# Mutating a minibinder against an acyl carrier protein

The target was an acyl carrier protein from Streptomycetaceae: MTDTYDVIRSVLTTTFRIPDDEISPERTLEQLELDSLALAEFALILQERLEVRVDEEHATRATTLAQVTEHLDTLRAQSVTTP

The starting design was a 94-residue minibinder: QRLTADELEELFRRAGVSPSFLTEMFREYRQYRRRRRRRTGSTGPLDEAEIRELASSFQLSGEERRYFLQFLRTHEAGRARRERRWARRRRAAA

The predicted pose of the binder on its target:
Amino acid sequence: MTDTYDVIRSVLTTTFRIPDDEISPERTLEQLELDSLALAEFALILQERLEVRVDEEHATRATTLAQVTEHLDTLRAQSVTTP
Amino acid sequence: QRLTADELEELFRRAGVSPSFLTEMFREYRQYRRRRRRRTGSTGPLDEAEIRELASSFQLSGEERRYFLQFLRTHEAGRARRERRWARRRRAAA
Repeated sequence: MTDTYDVIRSVLTTTFRIPDDEISPERTLEQLELDSLALAEFALILQERLEVRVDEEHATRATTLAQVTEHLDTLRAQSVTTP
Repeated sequence: QRLTADELEELFRRAGVSPSFLTEMFREYRQYRRRRRRRTGSTGPLDEAEIRELASSFQLSGEERRYFLQFLRTHEAGRARRERRWARRRRAAA
């Protein structure tokens, strides 16, 4: 199973062009400059990559990448019937 | 004139644009940028001609096309703003 945080970091560096050294688990979505439209795109990409259904209602601008990782890990565990 | 992402989403909601249409707009945008990177190597901003070309890839009503163009311009502007902010932060930190 691919590590969720590594997928998040990869998407942020490639699609959103965030410098790798700006990315850490303690960073909030606001600190990464992700506005609502960018967050919607981020959610859709993660949904495809991790094969989960992502609900943006749980992510706020104060949400950290660690919290995003934990939430996605929970969703991945719930969708284990067909990885 | 520039809309924020929140203002754009509100306009979509008021116009009855479905979440599935937004999902398709993002999907088409990502596919276009992947092809562009493969063809040209460029990861920079889309220009106006590229924005119009991408918007023409859907069979859209006149109103839907107007919203898709606003989406593309707003999304590109947001991306550019983020890149400028990171450049400024890195200079200030150095």

The site combined a hydrophobic helical patch (target L37, A40, L44 and I45) with acidic neighbours and loops bearing target R17–P19 and E33–D35. Binder helices 1, 2 and 4 surrounded target L37, and the far end of helix 4 lay against the loops. All structures and binding effects here were computed and await experimental confirmation. Residues belong to the binder unless marked as the target's.

1. F26L shortened a helix 2 residue that lay against target L37, A40, E41 and L44. According to the structural model, it decreased binding. The binder shifted, and L26 reached only target A40 and E41, suggesting that leucine covered too little of the patch in this setting.

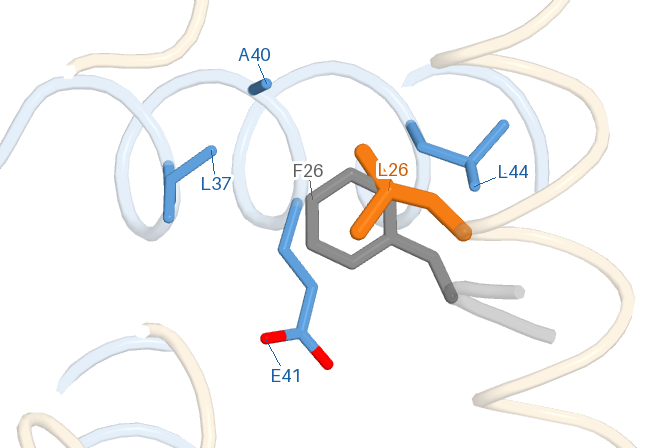
F26L beside target L37, A40, E41 and L44, with the old side chain gray, the new one orange and target residues blue. Only one of the repeated predictions is pictured each time, with dashes for its possible hydrogen bonds; the description keeps to bonds found in a majority of the models.

2. Q1G/D47T changed two loop residues with no lasting target contact. The predicted interface was better, and this mutant became the running best. Neither new residue engaged the target, but L8 met target L37 and E9 met target S36, while E83 lost its salt bridge to target R17. The benefit was presumably indirect and could not be assigned to either mutation.

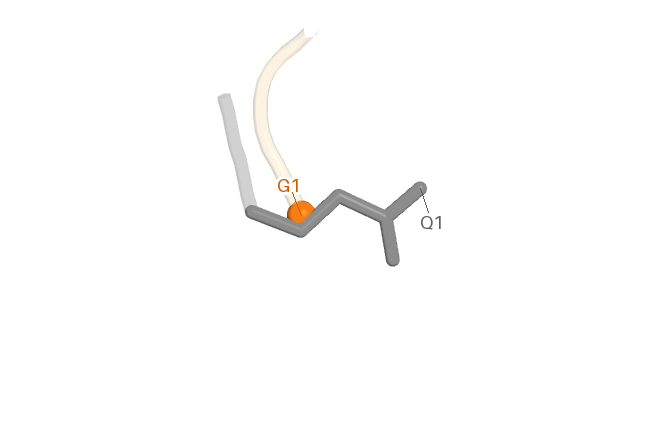
Q1G, with no target residue near enough to draw.

3. F26L, now in the Q1G/D47T background, again removed the ring spanning target L37, A40, E41 and L44. The complex was predicted to form far less readily. L26 lost target L37 and L44, and more distant contacts also lapsed, including W86 with target L32, so the disturbance may have spread.

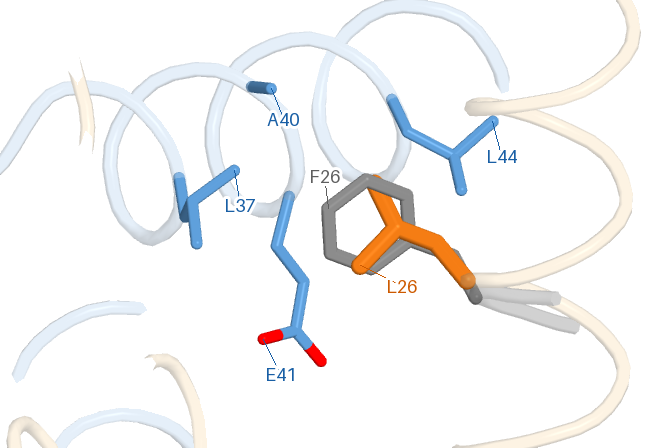
F26L with target L37, A40, E41 and L44.

4. E83D/R90V shortened two helix 4 residues that rested on target R17 and P19, respectively. The mutant was expected to perform far worse than the running best. It could not be placed reliably on the target, leaving no contacts to explain the loss.

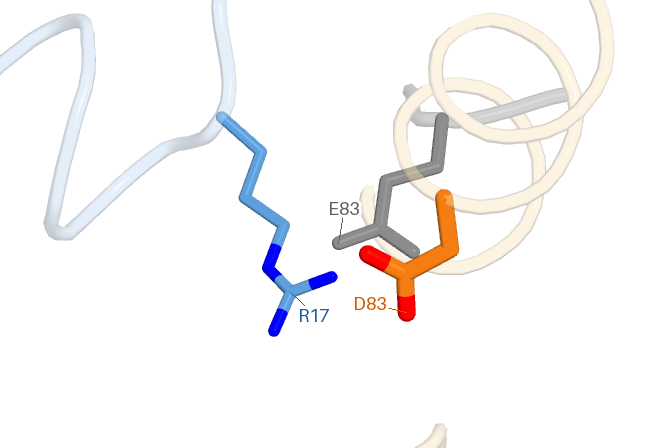
E83D with target R17.

5. E9L replaced a helix 1 glutamate touching target S36 and L37. The computed effect was favorable for binding, and E9L joined the running best. L9 kept both partners, the D6 backbone gained a hydrogen bond to target S36, and E83 regained its salt bridge to target R17. Leucine probably suited target L37 better than a carboxylate, which is costly to bury, especially near an acidic surface.

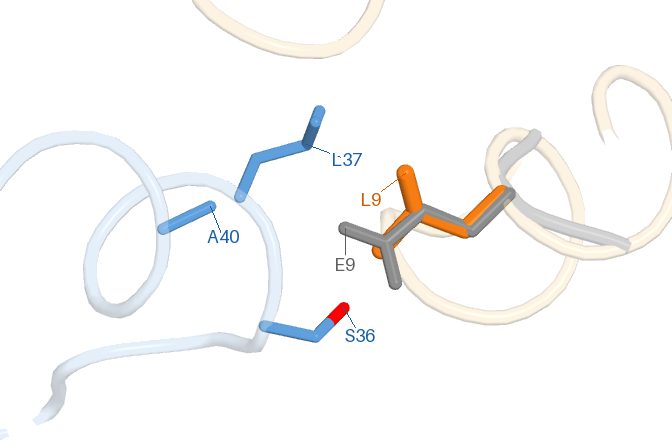
E9L with target S36, L37 and A40.

6. G78H added a side chain where helix 4 only grazed target D35. The prediction was reduced binding. H78 still made little contact, and although D6 paired with target R61, R82 lost target L34 and E83 lost its salt bridge. The added bulk may have unsettled helix 4.

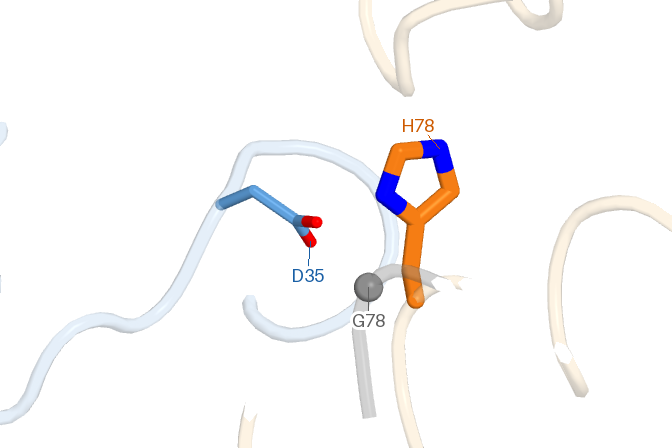
G78H with target D35.

7. F71W enlarged a helix 4 ring that sat against target L37. In the model, it decreased binding sharply. W71 scarcely reached that leucine, and the backbone hydrogen bond from D6 to target S36 disappeared. The indole probably fitted this space poorly.

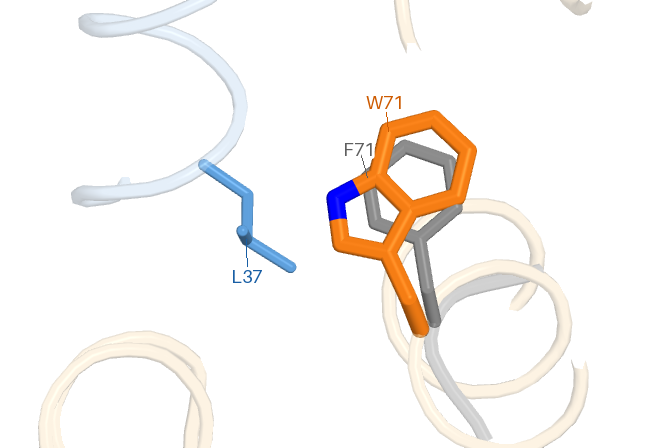
F71W with target L37.

8. D6Y/F71Y altered both the aspartate hydrogen-bonded to target S36 and the ring against target L37. The computed interface was far worse than that of the running best. No dependable arrangement of the complex emerged, so the cause remained unclear and neither mutation could be singled out.

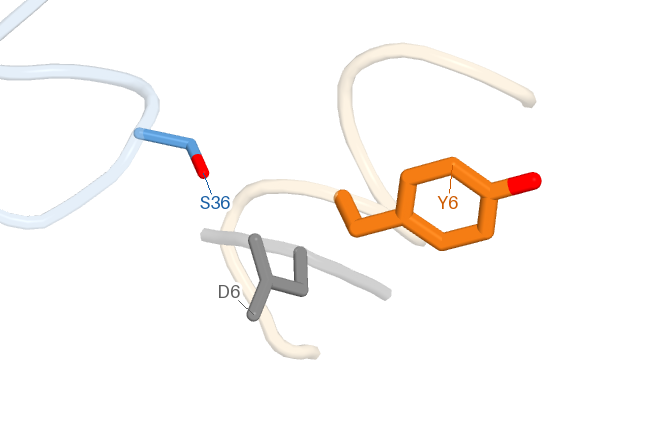
D6Y with target S36.

9. F26L/W86F reduced both the side chain on the hydrophobic patch and the tryptophan touching target I18, P19, E22, L32 and E33. The complex was predicted to form about as readily, and the running best was retained. L26 touched target A40 and E41, and F86 touched target R17 and P19. New contacts may have compensated, as R27 reached target L44 and R30 formed a salt bridge with target E41, but both had also appeared in mutant 1 without rescuing it.

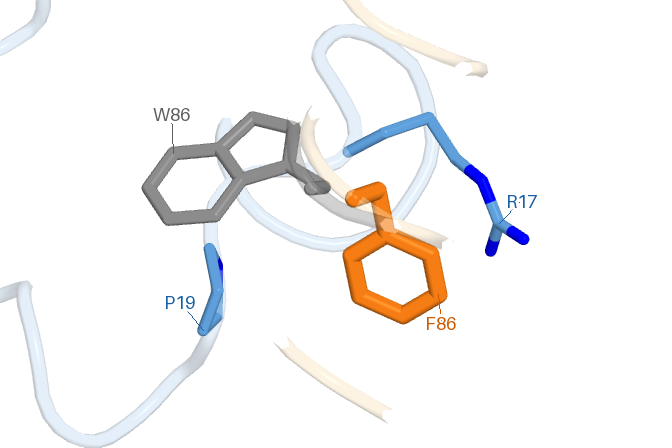
W86F with target R17 and P19, the old binder laid onto the new pose.

10. F26L/L54A paired the same change at the patch with truncation of a helix 3 leucine that had no steady target contact. The mutant was expected to perform on par with the running best and was not carried forward. L26, R27 and R30 behaved as in mutant 9, and A54 stayed off the target. The contacts did not explain why F26L was tolerated in these pairs, though both also carried E9L, unlike mutants 1 and 3.

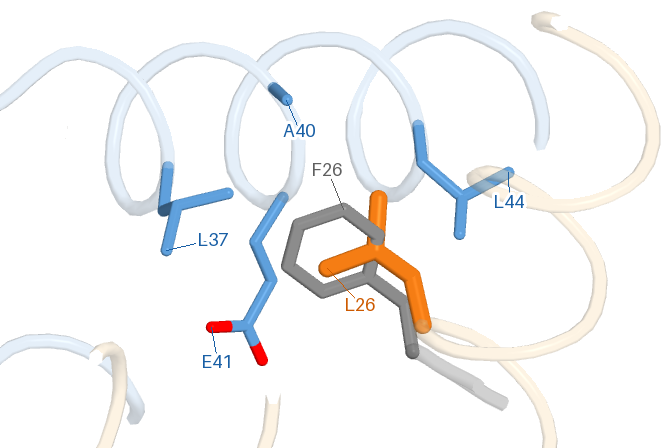
F26L with target L37, A40, E41 and L44.

11. F26K/W86F replaced the ring on the patch with a charged chain and shrank the tryptophan on the target's loops. The modelled effect was unfavorable for binding. The binder moved, placing K26 against target S36 and L37 and F86 against target R17, I18 and P19. Since mutant 9 differed only in having leucine at 26, lysine was the likely liability, perhaps because it suited the nonpolar patch poorly.

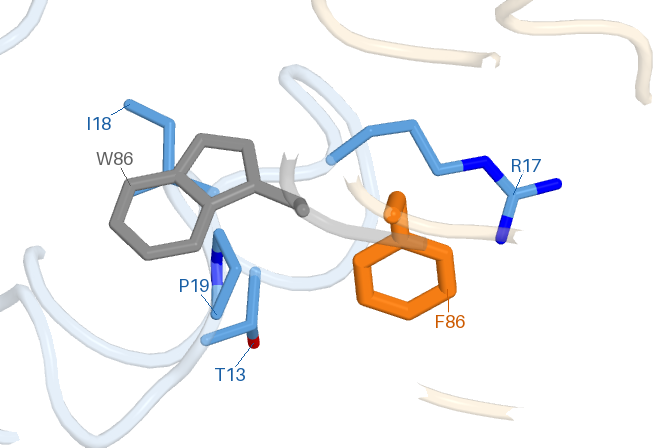
W86F with target T13, R17, I18 and P19, the old binder laid onto the new pose.

12. F26Y added a hydroxyl to the ring contacting target L37, A40, E41 and L44. The prediction was greatly reduced binding. Y26 kept the last three partners but exchanged packing against target L37 for a hydrogen bond to its backbone. That bond probably did not repay the cost of burying a polar group.

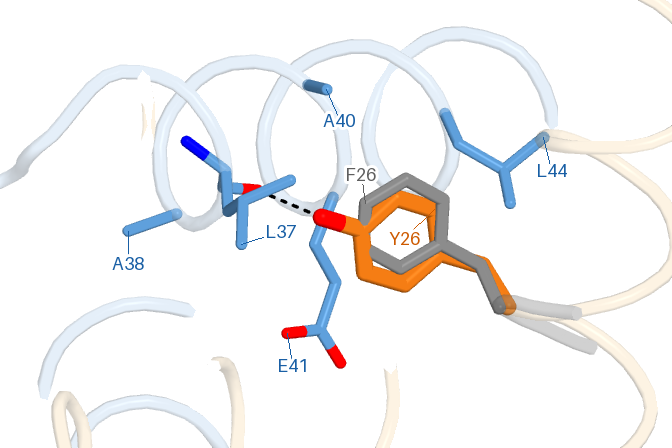
F26Y with target L37, A38, A40, E41 and L44.

13. T43L replaced a loop threonine hydrogen-bonded to target R17. According to the model, it left binding essentially unaffected, and T43 stayed. L43 leaned against the arginine instead, suggesting that the hydrogen bond was dispensable.

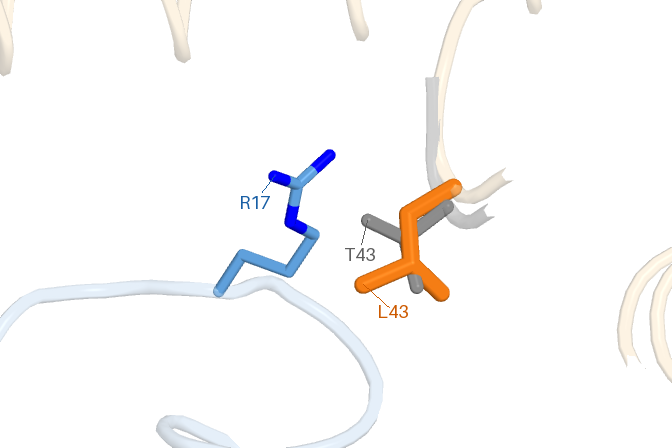
T43L with target R17.

14. T43E put an acid in place of the same hydrogen-bond partner of target R17. The predicted interface was about equal to that of the running best, which was kept. E43 touched the arginine without forming a salt bridge, which may explain why the opposite charge brought no gain.

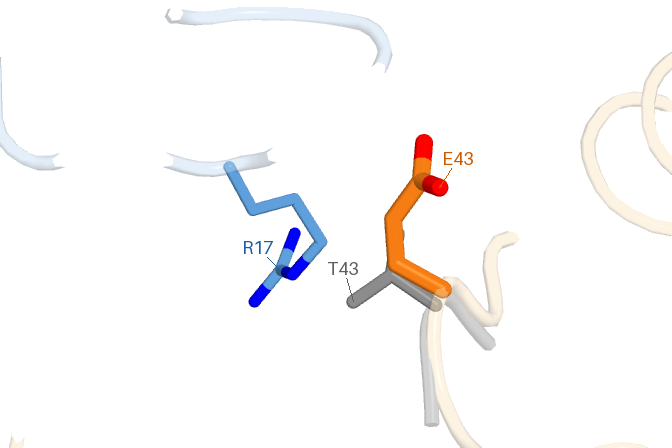
T43E with target R17.

15. L8R/R85I changed a helix 1 leucine touching target L37 and a helix 4 arginine salt-bridged to target E33. The complex was expected to form much less readily. I85 still touched target E33 without the bridge, but R8 made no lasting contact, and A5 lost target S36 and L37. Loosening of helix 1 was a plausible cause, although the mutations were not separated.

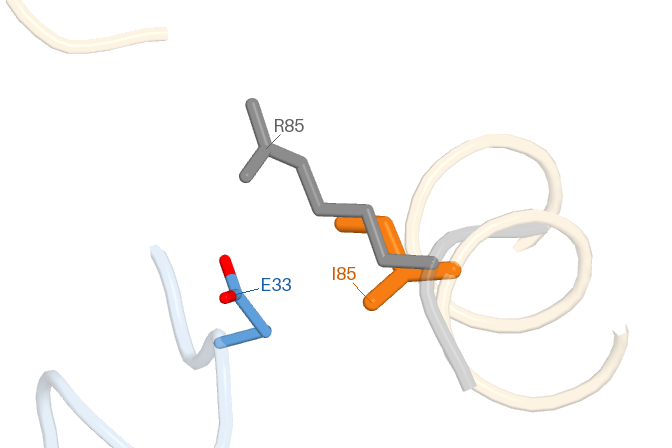
R85I with target E33.

16. T43G removed the side chain hydrogen-bonded to target R17. In the model, the mutant performed on par with the running best and was not adopted. G43 only brushed the arginine, reinforcing the inference that this position contributed little.

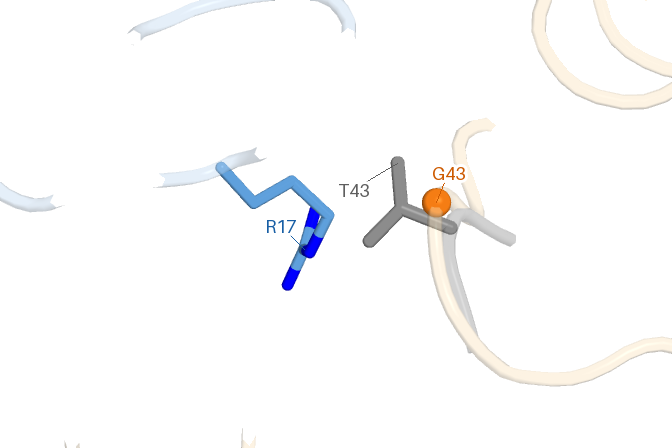
T43G with target R17.

17. R85V replaced the arginine paired with target E33. The computed effect was neutral for binding, and R85 stayed. V85 kept the packing without the salt bridge, which therefore seemed expendable. This pointed toward L8R in mutant 15, although valine is not isoleucine.

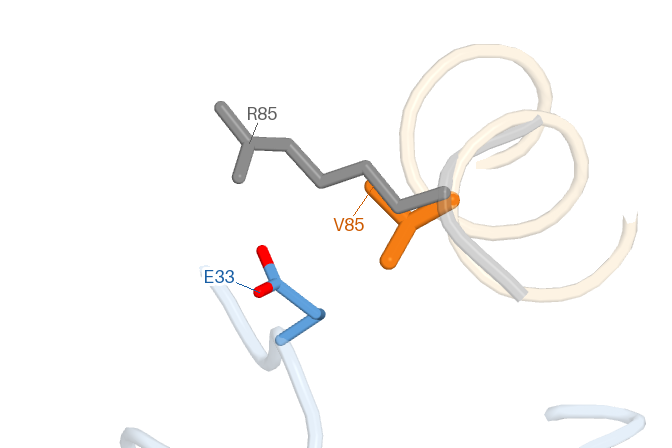
R85V with target E33.

18. F26H put a smaller, polar ring in place of the one covering target L37, A40, E41 and L44. The prediction was a large drop in binding. H26 reached only target L37 and A40, and T23 also lost target L44. Histidine probably offered too little nonpolar surface.

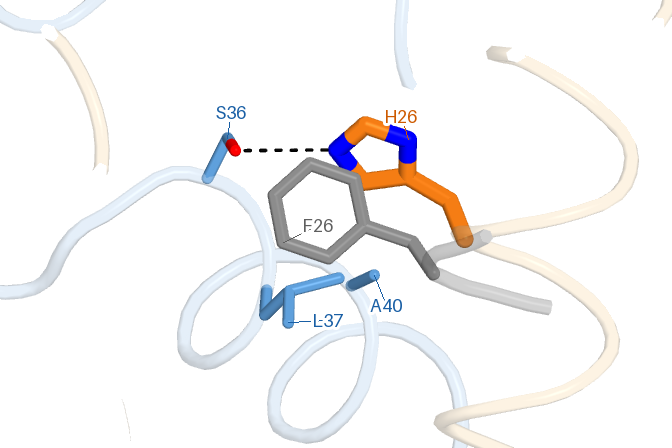
F26H with target S36, L37 and A40, the old binder laid onto the new pose.

19. D6E/R82K conserved the charges of the aspartate bonded to target S36 and the arginine lying along target E33 and L34. According to the model, it decreased binding severely. E6 still hydrogen-bonded to target S36, and K82 formed a salt bridge with target D35, but the binder shifted and L8 lost target L37. Side-chain shape apparently mattered at one or both positions.

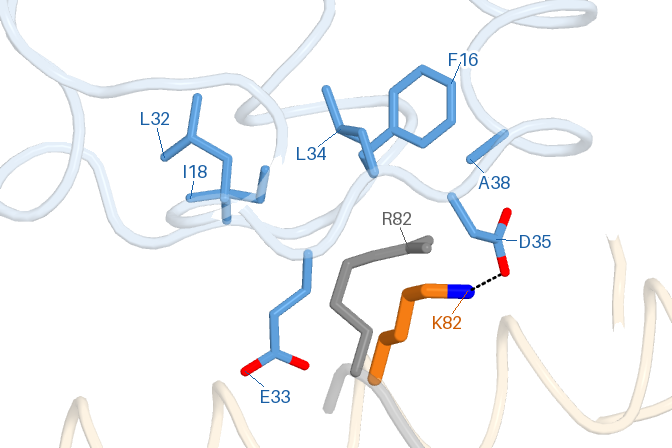
R82K with nearby target residues, including L32, E33, L34 and D35.

The best design overall was mutant 5, carrying Q1G/E9L/D47T. It had a confidently modelled interface and was predicted to bind far better than the starting design.

Its sequence was: GRLTADELLELFRRAGVSPSFLTEMFREYRQYRRRRRRRTGSTGPLTEAEIRELASSFQLSGEERRYFLQFLRTHEAGRARRERRWARRRRAAA

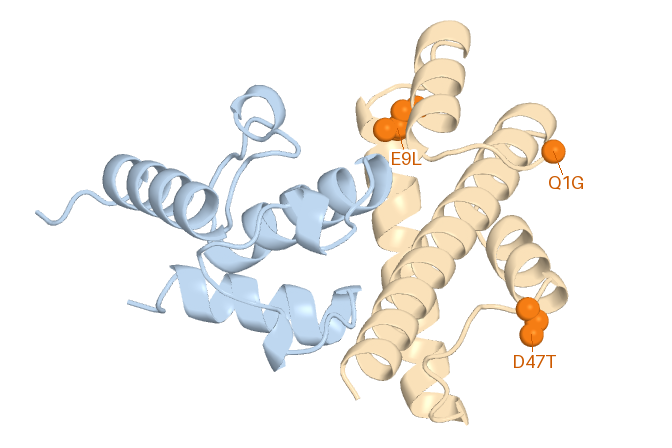
The final complex, with the target pale blue, the binder pale orange and side chains that differ from the start as orange spheres.

The predictions favored a nonpolar enclosure for target L37, built from A5, L8, L9, F26 and F71 and bordered by T74 and H75. Leucine was preferred to glutamate at 9, and phenylalanine to tryptophan at 71. Phenylalanine was also the most dependable choice at 26, where leucine was tolerated only in certain combinations. Around this core, the favored design kept D6 hydrogen-bonded to target S36, and R82, E83 and W86 against the target's loops. Position 43 accepted varied side chains, 85 accepted valine, and 86 accepted phenylalanine alongside F26L. The predictions argued against polar or charged groups at 26, histidine at 78 and probably a charge at 8. They also disfavored D6Y/F71Y, E83D/R90V and even the conservative pair D6E/R82K.